Designing a Minibinder for Bacterial Peptide Deformylase

Peptide deformylase is the bacterial enzyme that removes the formyl group from newly made proteins. The site considered here runs from a helix bearing acidic and aromatic side chains, across neighboring loops, to a largely hydrophobic pocket.

The target sequence is: MAILPIYTYGAEVLKKTAKPVKAVSDELRELIDDMFETMYQANGIGLAAPQVGVSLRLLVADISMIEEYAETAPMVIINPQILSTRGEATMEEGCLSIPGVRETVTRPKLITLKYRDENFEEHIEEIDGLMSRVIQHELDHLNGELFVEKLDSKTRRDLKEELEAIKRGDVEAEYELAEK

The starting binder, 75 residues long, is: MRRRRRRRRNDREDERYERILRRLRRQERELLELLAAPGLSRRERSYLSRRLFRVYKRQRIIEAELNGEEVEFDF

In silico complex, binder last:
């Protein structure tokens, strides 16, 4: 297992629509393991493959590091598709690819998610709460979208200089960032 | 995303965290014994290693809570 460098705001891989996974190879299993280790080392609760430079429709999530959710299981989510949504929730988000930026975002509260697990078996589940929020955040990465794009225009203007600094590589984090 | 809070220190709360930490250390020992077993497949080794790393991370977080440190998580 290895720690992978995290790609930051402005990287081309984060702007692409990620490609579907066709099968779970030994290489994909290794990537999944590396993504979990990378996520944990970075104090993340979610991570999408584009964030580690791989344009595949794969994400991992584990909210159990938060004591309130200690009994939850980690999730491996391949080829996700949101089938329906219900409700709204407003919650603060941060992103490992945008170090130092935290803002509130409104998204659906409950999702019905179709996905394949790490054995490539299909599931359809209703997911709510913090896990629902994390999955929606990571799924945006698979579509080349970032949470800062959901903010109102005033907030985006206020963040412009900080985002441009990150894009230039004028940014630091306590985890490894990919070279520009 | 984790809510920001300062850990409030009292004897009952500290004792609870210490019990969790003892359980996590027991899990660590058990996972290390399983990983030392002969004949593990690559998939079995991967699964056990992932669980062990998760246990280590939880130990660090609990230790931080006992020290009154604030831990933040990103998506």
């Amino acid at each position: 297992m290895a720690i992978l460098p995290i790609y930051t705001y402005g990287a081309e891989v984060l702007k692409k629509t990620a490609k579907p996974v066709k099968a779970v190879s030994d290489e994909l299993r290794e990537l999944i393991d590396d993504m979990f280790e990378t996520m944990y080392q970075a104090n993340g609760i979610g991570l999408a493959a584009p964030q580690v430079g791989v344009s595949l429709r794969l994400l991992v999530a584990d909210i159990s590091m938060i004591e309130e959710y200690a009994e939850t299981a980690p999730m491996v989510i391949i080829n996700p598709q949101i089938l329906s949504t219900r409700g709204e929730a407003t919650m603060e988000e941060g992103c490992l690819s945008i170090p130092g930026v935290r803002e509130t975002v409104t998204r659906p509260k409950l999702i019905t998610l179709k996905y394949r697990d790490e054995n490539f078996e299909e599931h359809i589940e209703e997911i709510d709460g913090l896990m629902s929020r994390v999955i929606q955040h990571e799924l945006d990465h698979l579509n080349g979208e970032l949470f800062v794009e959901k903010l109102d225009s005033k907030t985006r203007r206020d963040l412009k200089e900080e985002l441009e600094a990150i894009k230039r590589g004028d940014v630091e984090a306590e985890y490894e960032l990919a070279e520009k | 995303m984790r809510r920001r809070r300062r850990r409030r220190r009292n004897d009952r709360e500290d004792e609870r965290y210490e019990r969790i930490l003892r359980r996590l250390r027991r899990q660590e020992r058990e996972l290390l014994e399983l990983l030392a077993a002969p004949g593990l497949s690559r998939r079995e080794r991967s699964y056990l290693s992932r669980r062990l790393f998760r246990v280590y991370k939880r130990q660090r977080i609990i230790e931080a809570e006992l020290n009154g440190e604030e831990v933040e998580f990103d998506f």

All structures and outcomes here are model predictions, not experimental results. Each variant is compared with the parent, the best design so far, and its swaps carry forward only if it becomes the new parent.

What happens if we swap the binder's Ile61 to Tyr and Phe73 to Leu? Ile61, on the second helix, rests on target Met65, while Phe73, in the tail, lies against target Asn43, Ile45, Met65 and Ile66. Predicted binding is weaker. Tyr61 still meets Met65, but Leu73 keeps only Ile45 and Ile66 and loses a backbone hydrogen bond to target Arg102. Leucine may cover this patch too sparsely, though either swap could be responsible.

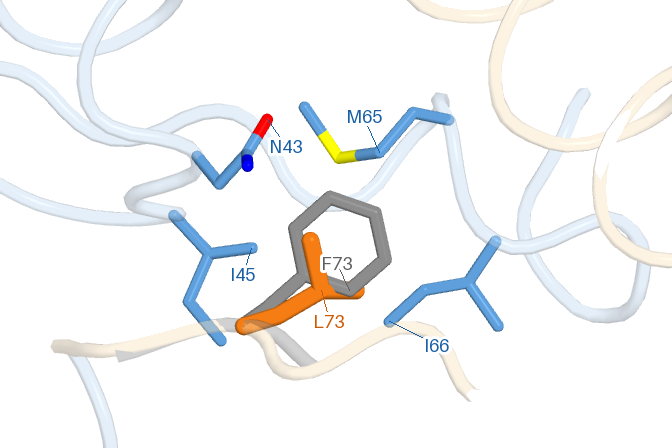
Binder Phe73 to Leu, with the old side chain gray, the new one orange, and target Asn43, Ile45, Met65 and Ile66 blue. Throughout, dashed lines are the polar contacts of just the one model drawn; only those that persist from model to model count as bonds in the text.

Is there room for added hydroxyls, with binder Phe53 to Tyr and Phe75 to Tyr? Phe53, on the second helix, touches target Met1, Glu37 and Tyr40. The terminal Phe75 occupies the pocket formed by target Ile45, Glu93, Leu130, Arg133, Val134 and His137. This variant is expected to be a far weaker binder. It cannot be placed reliably on the target, so the cost of burying a polar group is only a possible explanation.

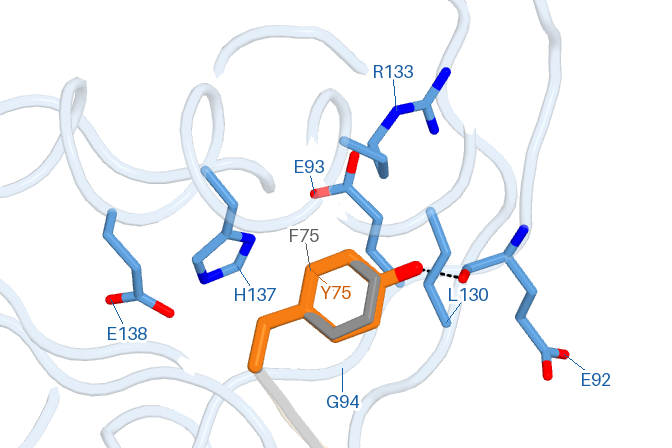
Binder Phe75 to Tyr, near target Glu92, Leu130, Arg133 and His137.

How about Arg54 to Gln with Ile61 to Asp, both on the binder's second helix? Arg54 forms a salt bridge with target Asp62, hydrogen bonds to Ser64 and the Thr72 backbone, and lies against Tyr40, Met65 and Pro74. Ile61 also touches Met65. Predicted affinity decreases sharply, and no dependable arrangement emerges. Glutamine cannot replace the salt bridge, and aspartate brings charge to a nonpolar contact, so both may contribute.

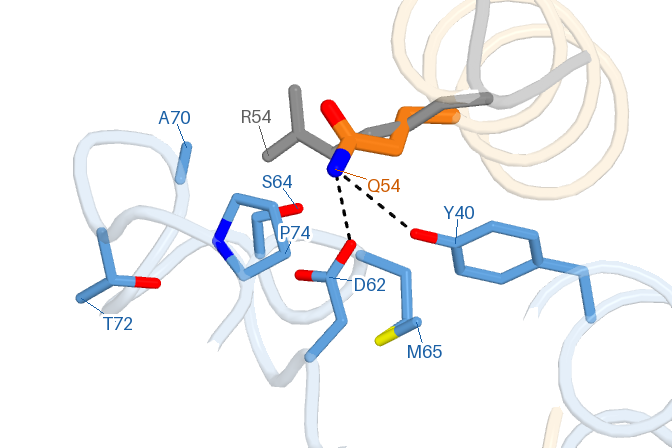
Binder Arg54 to Gln, among target Tyr40, Asp62, Ser64, Met65, Thr72 and Pro74.

Does it matter if we swap Ile20 to Tyr on the binder's first helix, where isoleucine only grazes target Glu67? The swap is predicted to destabilize the complex severely, leaving the binder's position uncertain. So faint an original contact does not explain this.

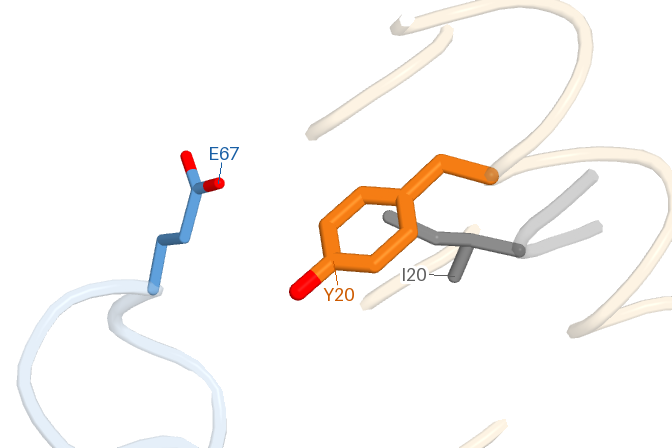
Binder Ile20 to Tyr, with target Glu67.

And what of Ser49 to Leu on the second helix, where the binder just brushes target Met1? This is predicted to boost binding, and the variant becomes the parent. Leu49 hardly reaches Met1 either. Elsewhere, binder Arg50 settles against target Asp33 and binder Arg58 hydrogen bonds to the target's Ala70 backbone, while binder Arg42 loses its salt bridge to target Asp26. Leucine favors helices more than serine does, so it may help by steadying this one.

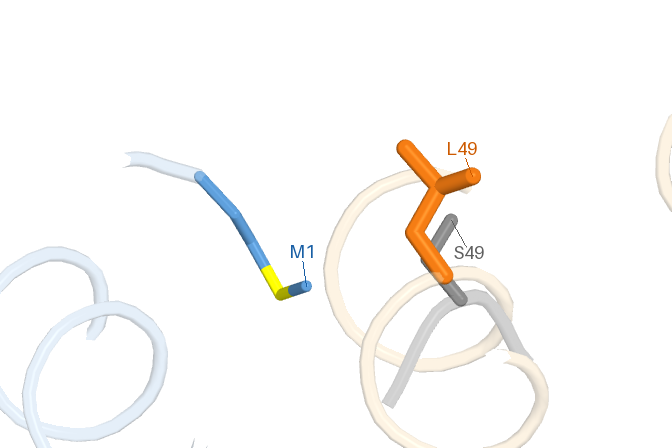
Binder Ser49 to Leu, with target Met1.

Next door, what follows from Arg50 to Ala? This binder arginine lies against target Asp33 and Phe36 and forms salt bridges with Asp33 and Glu118. Predicted binding is much weaker, with no trustworthy placement of the binder. Alanine offers neither charge nor reach, which suggests that the arginine anchors the helix to this acidic patch.

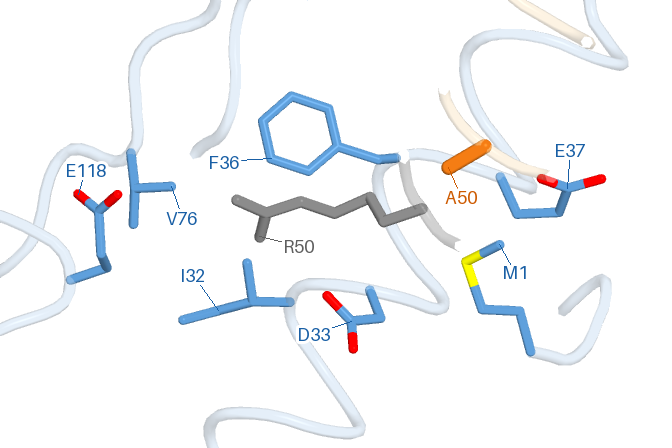
Binder Arg50 to Ala, near target Asp33, Phe36 and Glu118.

What if we shorten the binder side chain resting on target Met65, swapping Ile61 to Val? Predicted affinity increases, and Val61 joins Leu49 in the parent. Valine keeps the Met65 contact, and binder Arg16 now lies against target Glu67. A smaller nonpolar group may let the helices seat more comfortably, although the local contacts show no clear cause.

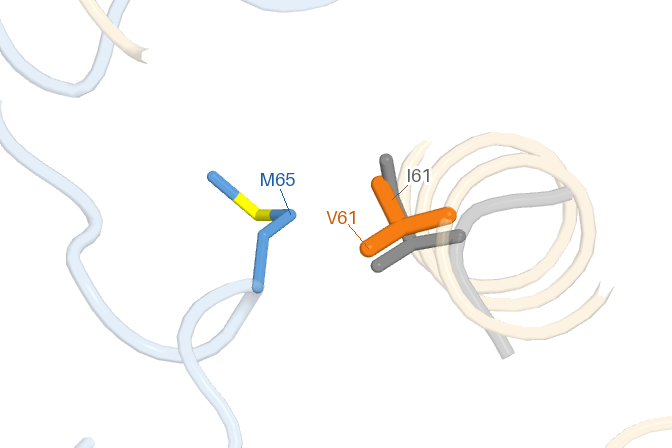
Binder Ile61 to Val, with target Met65.

Would Ala37 to Arg make a difference, in a binder loop with no lasting contact with the target? Predicted binding is about the same, so the parent stays. The arginine finds no consistent partner either, and probably faces solvent.

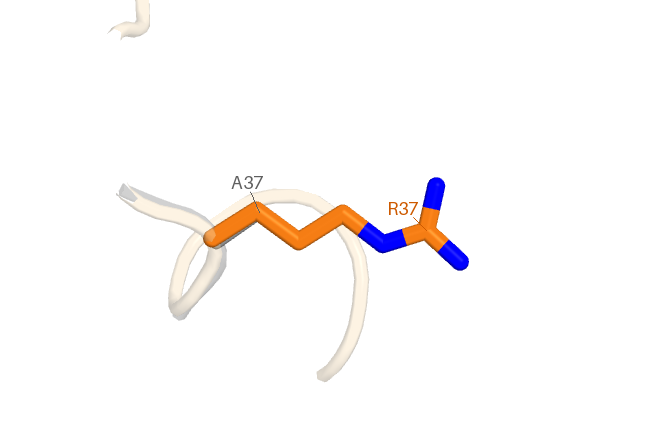
Binder Ala37 to Arg, with no target residue close enough to draw.

How does Phe75 to Tyr fare when paired with Phe53 to Trp? In this parent, Phe53 touches target Glu37 and Phe75 still fills the pocket. The pair is predicted to diminish binding. Trp53 reaches target Glu37 and Tyr40, but binder Lys57 loses its hydrogen bond to the Tyr40 backbone. Tyr75 gains a hydrogen bond to the target's Glu92 backbone and leaves Leu130. Either larger side chain may disturb the fit more than its new contact repays.

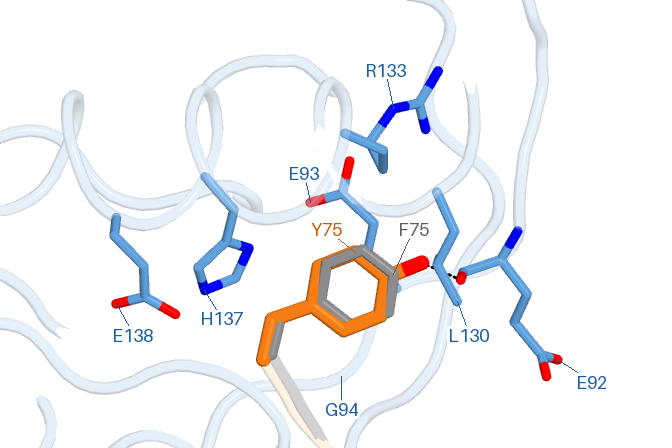
Binder Phe75 to Tyr, among target Glu92, Glu93, Gly94, Leu130 and His137.

What would a broad ring do where the binder's second helix leans on target Met65, if we swap Arg58 to Trp? The result is expected to be a much weaker binder. Trp58 touches target Ser64, Met65 and Ala70, yet binder Arg16 and Tyr17 no longer nestle against target Glu67. The bulk plausibly gains local contact at the expense of the first helix.

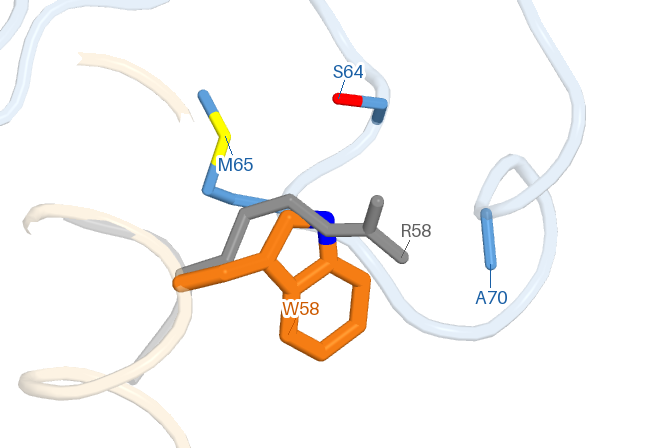
Binder Arg58 to Trp, beside target Ser64, Met65 and Ala70.

What does reversing a charge in the binder's tail do, with Asp74 to Lys? Asp74 forms a salt bridge with target Arg102, lies along Gly94, Cys95 and Leu96, and bonds backbone to backbone with Asn43 and Ile45. Predicted affinity is essentially unchanged, and Asp74 stays. Lysine loses the salt bridge but keeps the rest, suggesting that the backbone matters more here than the charge.

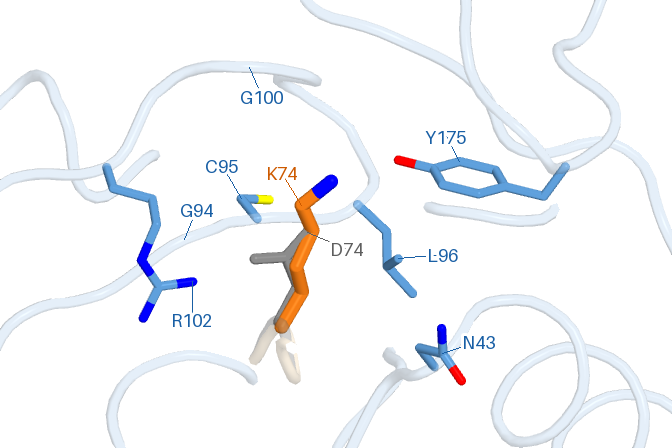
Binder Asp74 to Lys, near target Asn43, Gly94, Cys95, Leu96 and Arg102.

What do you expect from binder Arg50 to Leu with Phe53 to Asn? Arg50 pairs with target Asp33 and Glu118 beside Phe36, and Phe53 rests on target Glu37. Together the swaps are predicted to diminish binding greatly. Leu50 touches target Phe36 and Tyr40 but forms no salt bridge, Asn53 scarcely reaches the surface, and binder Lys57 lets go of Tyr40. Lost charge would fit the alanine result, though the missing ring may also count.

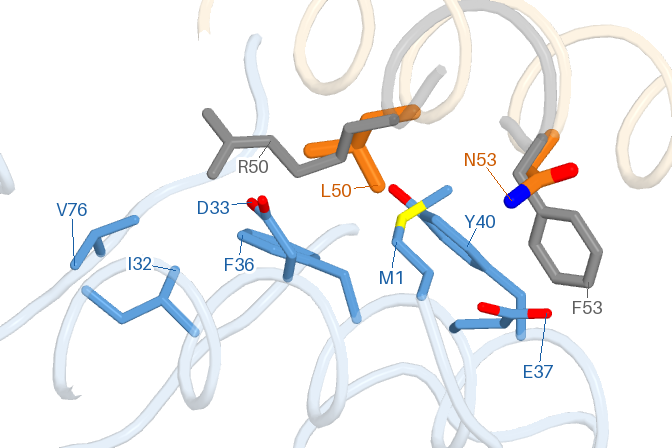
Binder Arg50 to Leu and Phe53 to Asn, facing target Asp33, Phe36, Glu37 and Tyr40.

What if both binder helices change, with Tyr17 to Trp and Arg58 to Glu? Tyr17 lies on target Glu67, and Arg58 on target Met65. This is predicted to destabilize the complex greatly. Neither new residue holds a contact, the binder shifts, and its Arg16 loses the salt bridge to Glu67. Glutamate may be unwelcome near that acidic loop, but its effect cannot be separated from the tryptophan's.

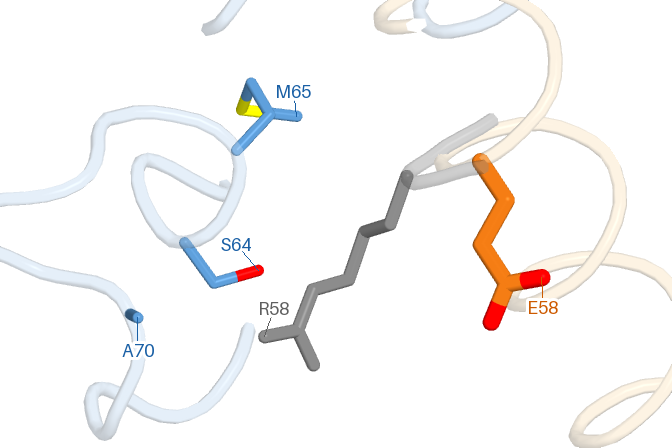
Binder Arg58 to Glu, with target Ser64, Met65 and Ala70.

How does the binder respond to Phe53 to Leu with Phe75 to Ala, removing the rings that meet target Glu37 and the pocket? Predicted binding holds about level, and the parent is retained. Leu53 touches target Met1, Glu37 and Tyr40. Ala75 gives up most of the pocket but keeps His137 and a backbone bond to Gly94, adding backbone bonds to target Gln51 and Leu96. These gains may offset the lost ring, or one swap may mask the other.

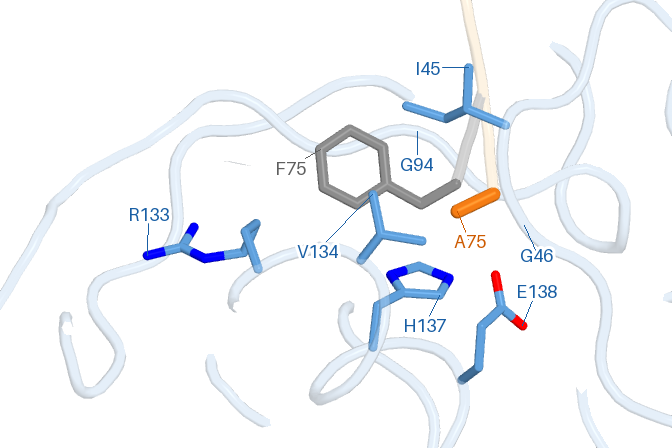
Binder Phe75 to Ala, with target Ile45, Gly94, Arg133, Val134 and His137.

What comes of Arg2 to His with Arg58 to Lys? Arg2, near the binder's start, has no regular target partner, while Arg58 leans on target Met65. This variant is expected to be a stronger binder, and both swaps enter the parent. His2 also lacks a partner, whereas Lys58 keeps Met65 and both touches and hydrogen bonds to target Ser64. Slender lysine may suit this loop, though neither swap is tested alone. Binder Arg16 and Tyr17 lose their close fit with target Glu67 here too, so that loss alone cannot explain the Trp58 result.

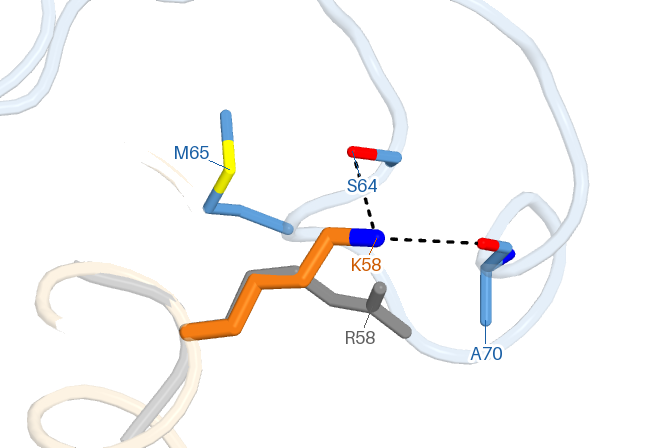
Binder Arg58 to Lys, beside target Ser64, Met65 and Ala70.

What about Glu72 to His in the binder's tail, where glutamate only skims target Asn43 and Arg102? Predicted affinity barely moves, and the swap is not kept. His72 rests on Arg102 and bonds through its backbone to Asn43. Binder Tyr17 gains a hydrogen bond to target Glu67 while binder Ser46 loses its bond to target Asp33, so the changes may cancel.

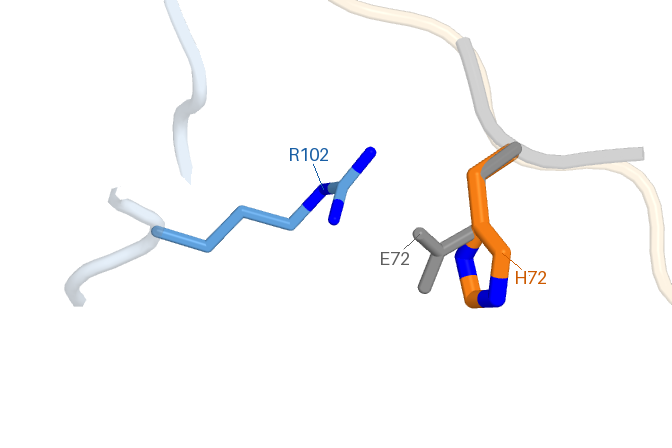
Binder Glu72 to His, with target Arg102.

The best design therefore carries Arg2 to His, Ser49 to Leu, Arg58 to Lys and Ile61 to Val. Its interface is modelled with confidence, and it is expected to be a far stronger binder than the starting design.

Its sequence is: MHRRRRRRRNDREDERYERILRRLRRQERELLELLAAPGLSRRERSYLLRRLFRVYKKQRVIEAELNGEEVEFDF

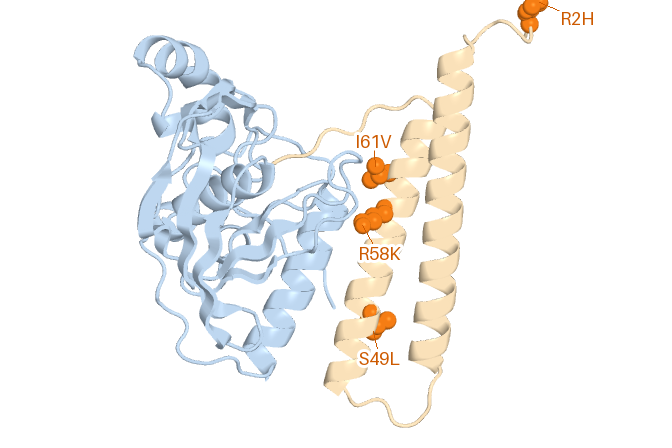
The whole final complex, with the target pale blue, the binder pale orange, and side chains that differ from the start as orange spheres.

So what does this target want? The predictions favor a binder helix that presents long, positive side chains to the target's acids: Arg50 to Asp33 and Glu118, and Arg54 to Asp62, though only Arg50 is tested alone. They favor a hydrophobic residue at binder position 53, beside Lys57 and its contacts with target Tyr40 and Asn43. Leucine suits position 49, probably by supporting the helix. Around target Ser64 and Met65, the preferred binder residues are a small, nonpolar Val61 and a slender, positive Lys58.

In the binder's tail, the predictions favor keeping Phe73 across target Ile45, Met65 and Ile66, along with the backbone hydrogen bonds of positions 74 and 75. The charge at 74 appears negotiable, and although Phe75 fills the pocket, alanine is tolerated there alongside Leu53. The predictions argue against stripping Arg50 or putting tyrosine at 20 or tryptophan at 58. With less certainty, because those swaps come in pairs, they also discourage acids at 58 and 61, asparagine at 53, leucine at 73 and tyrosine at 75.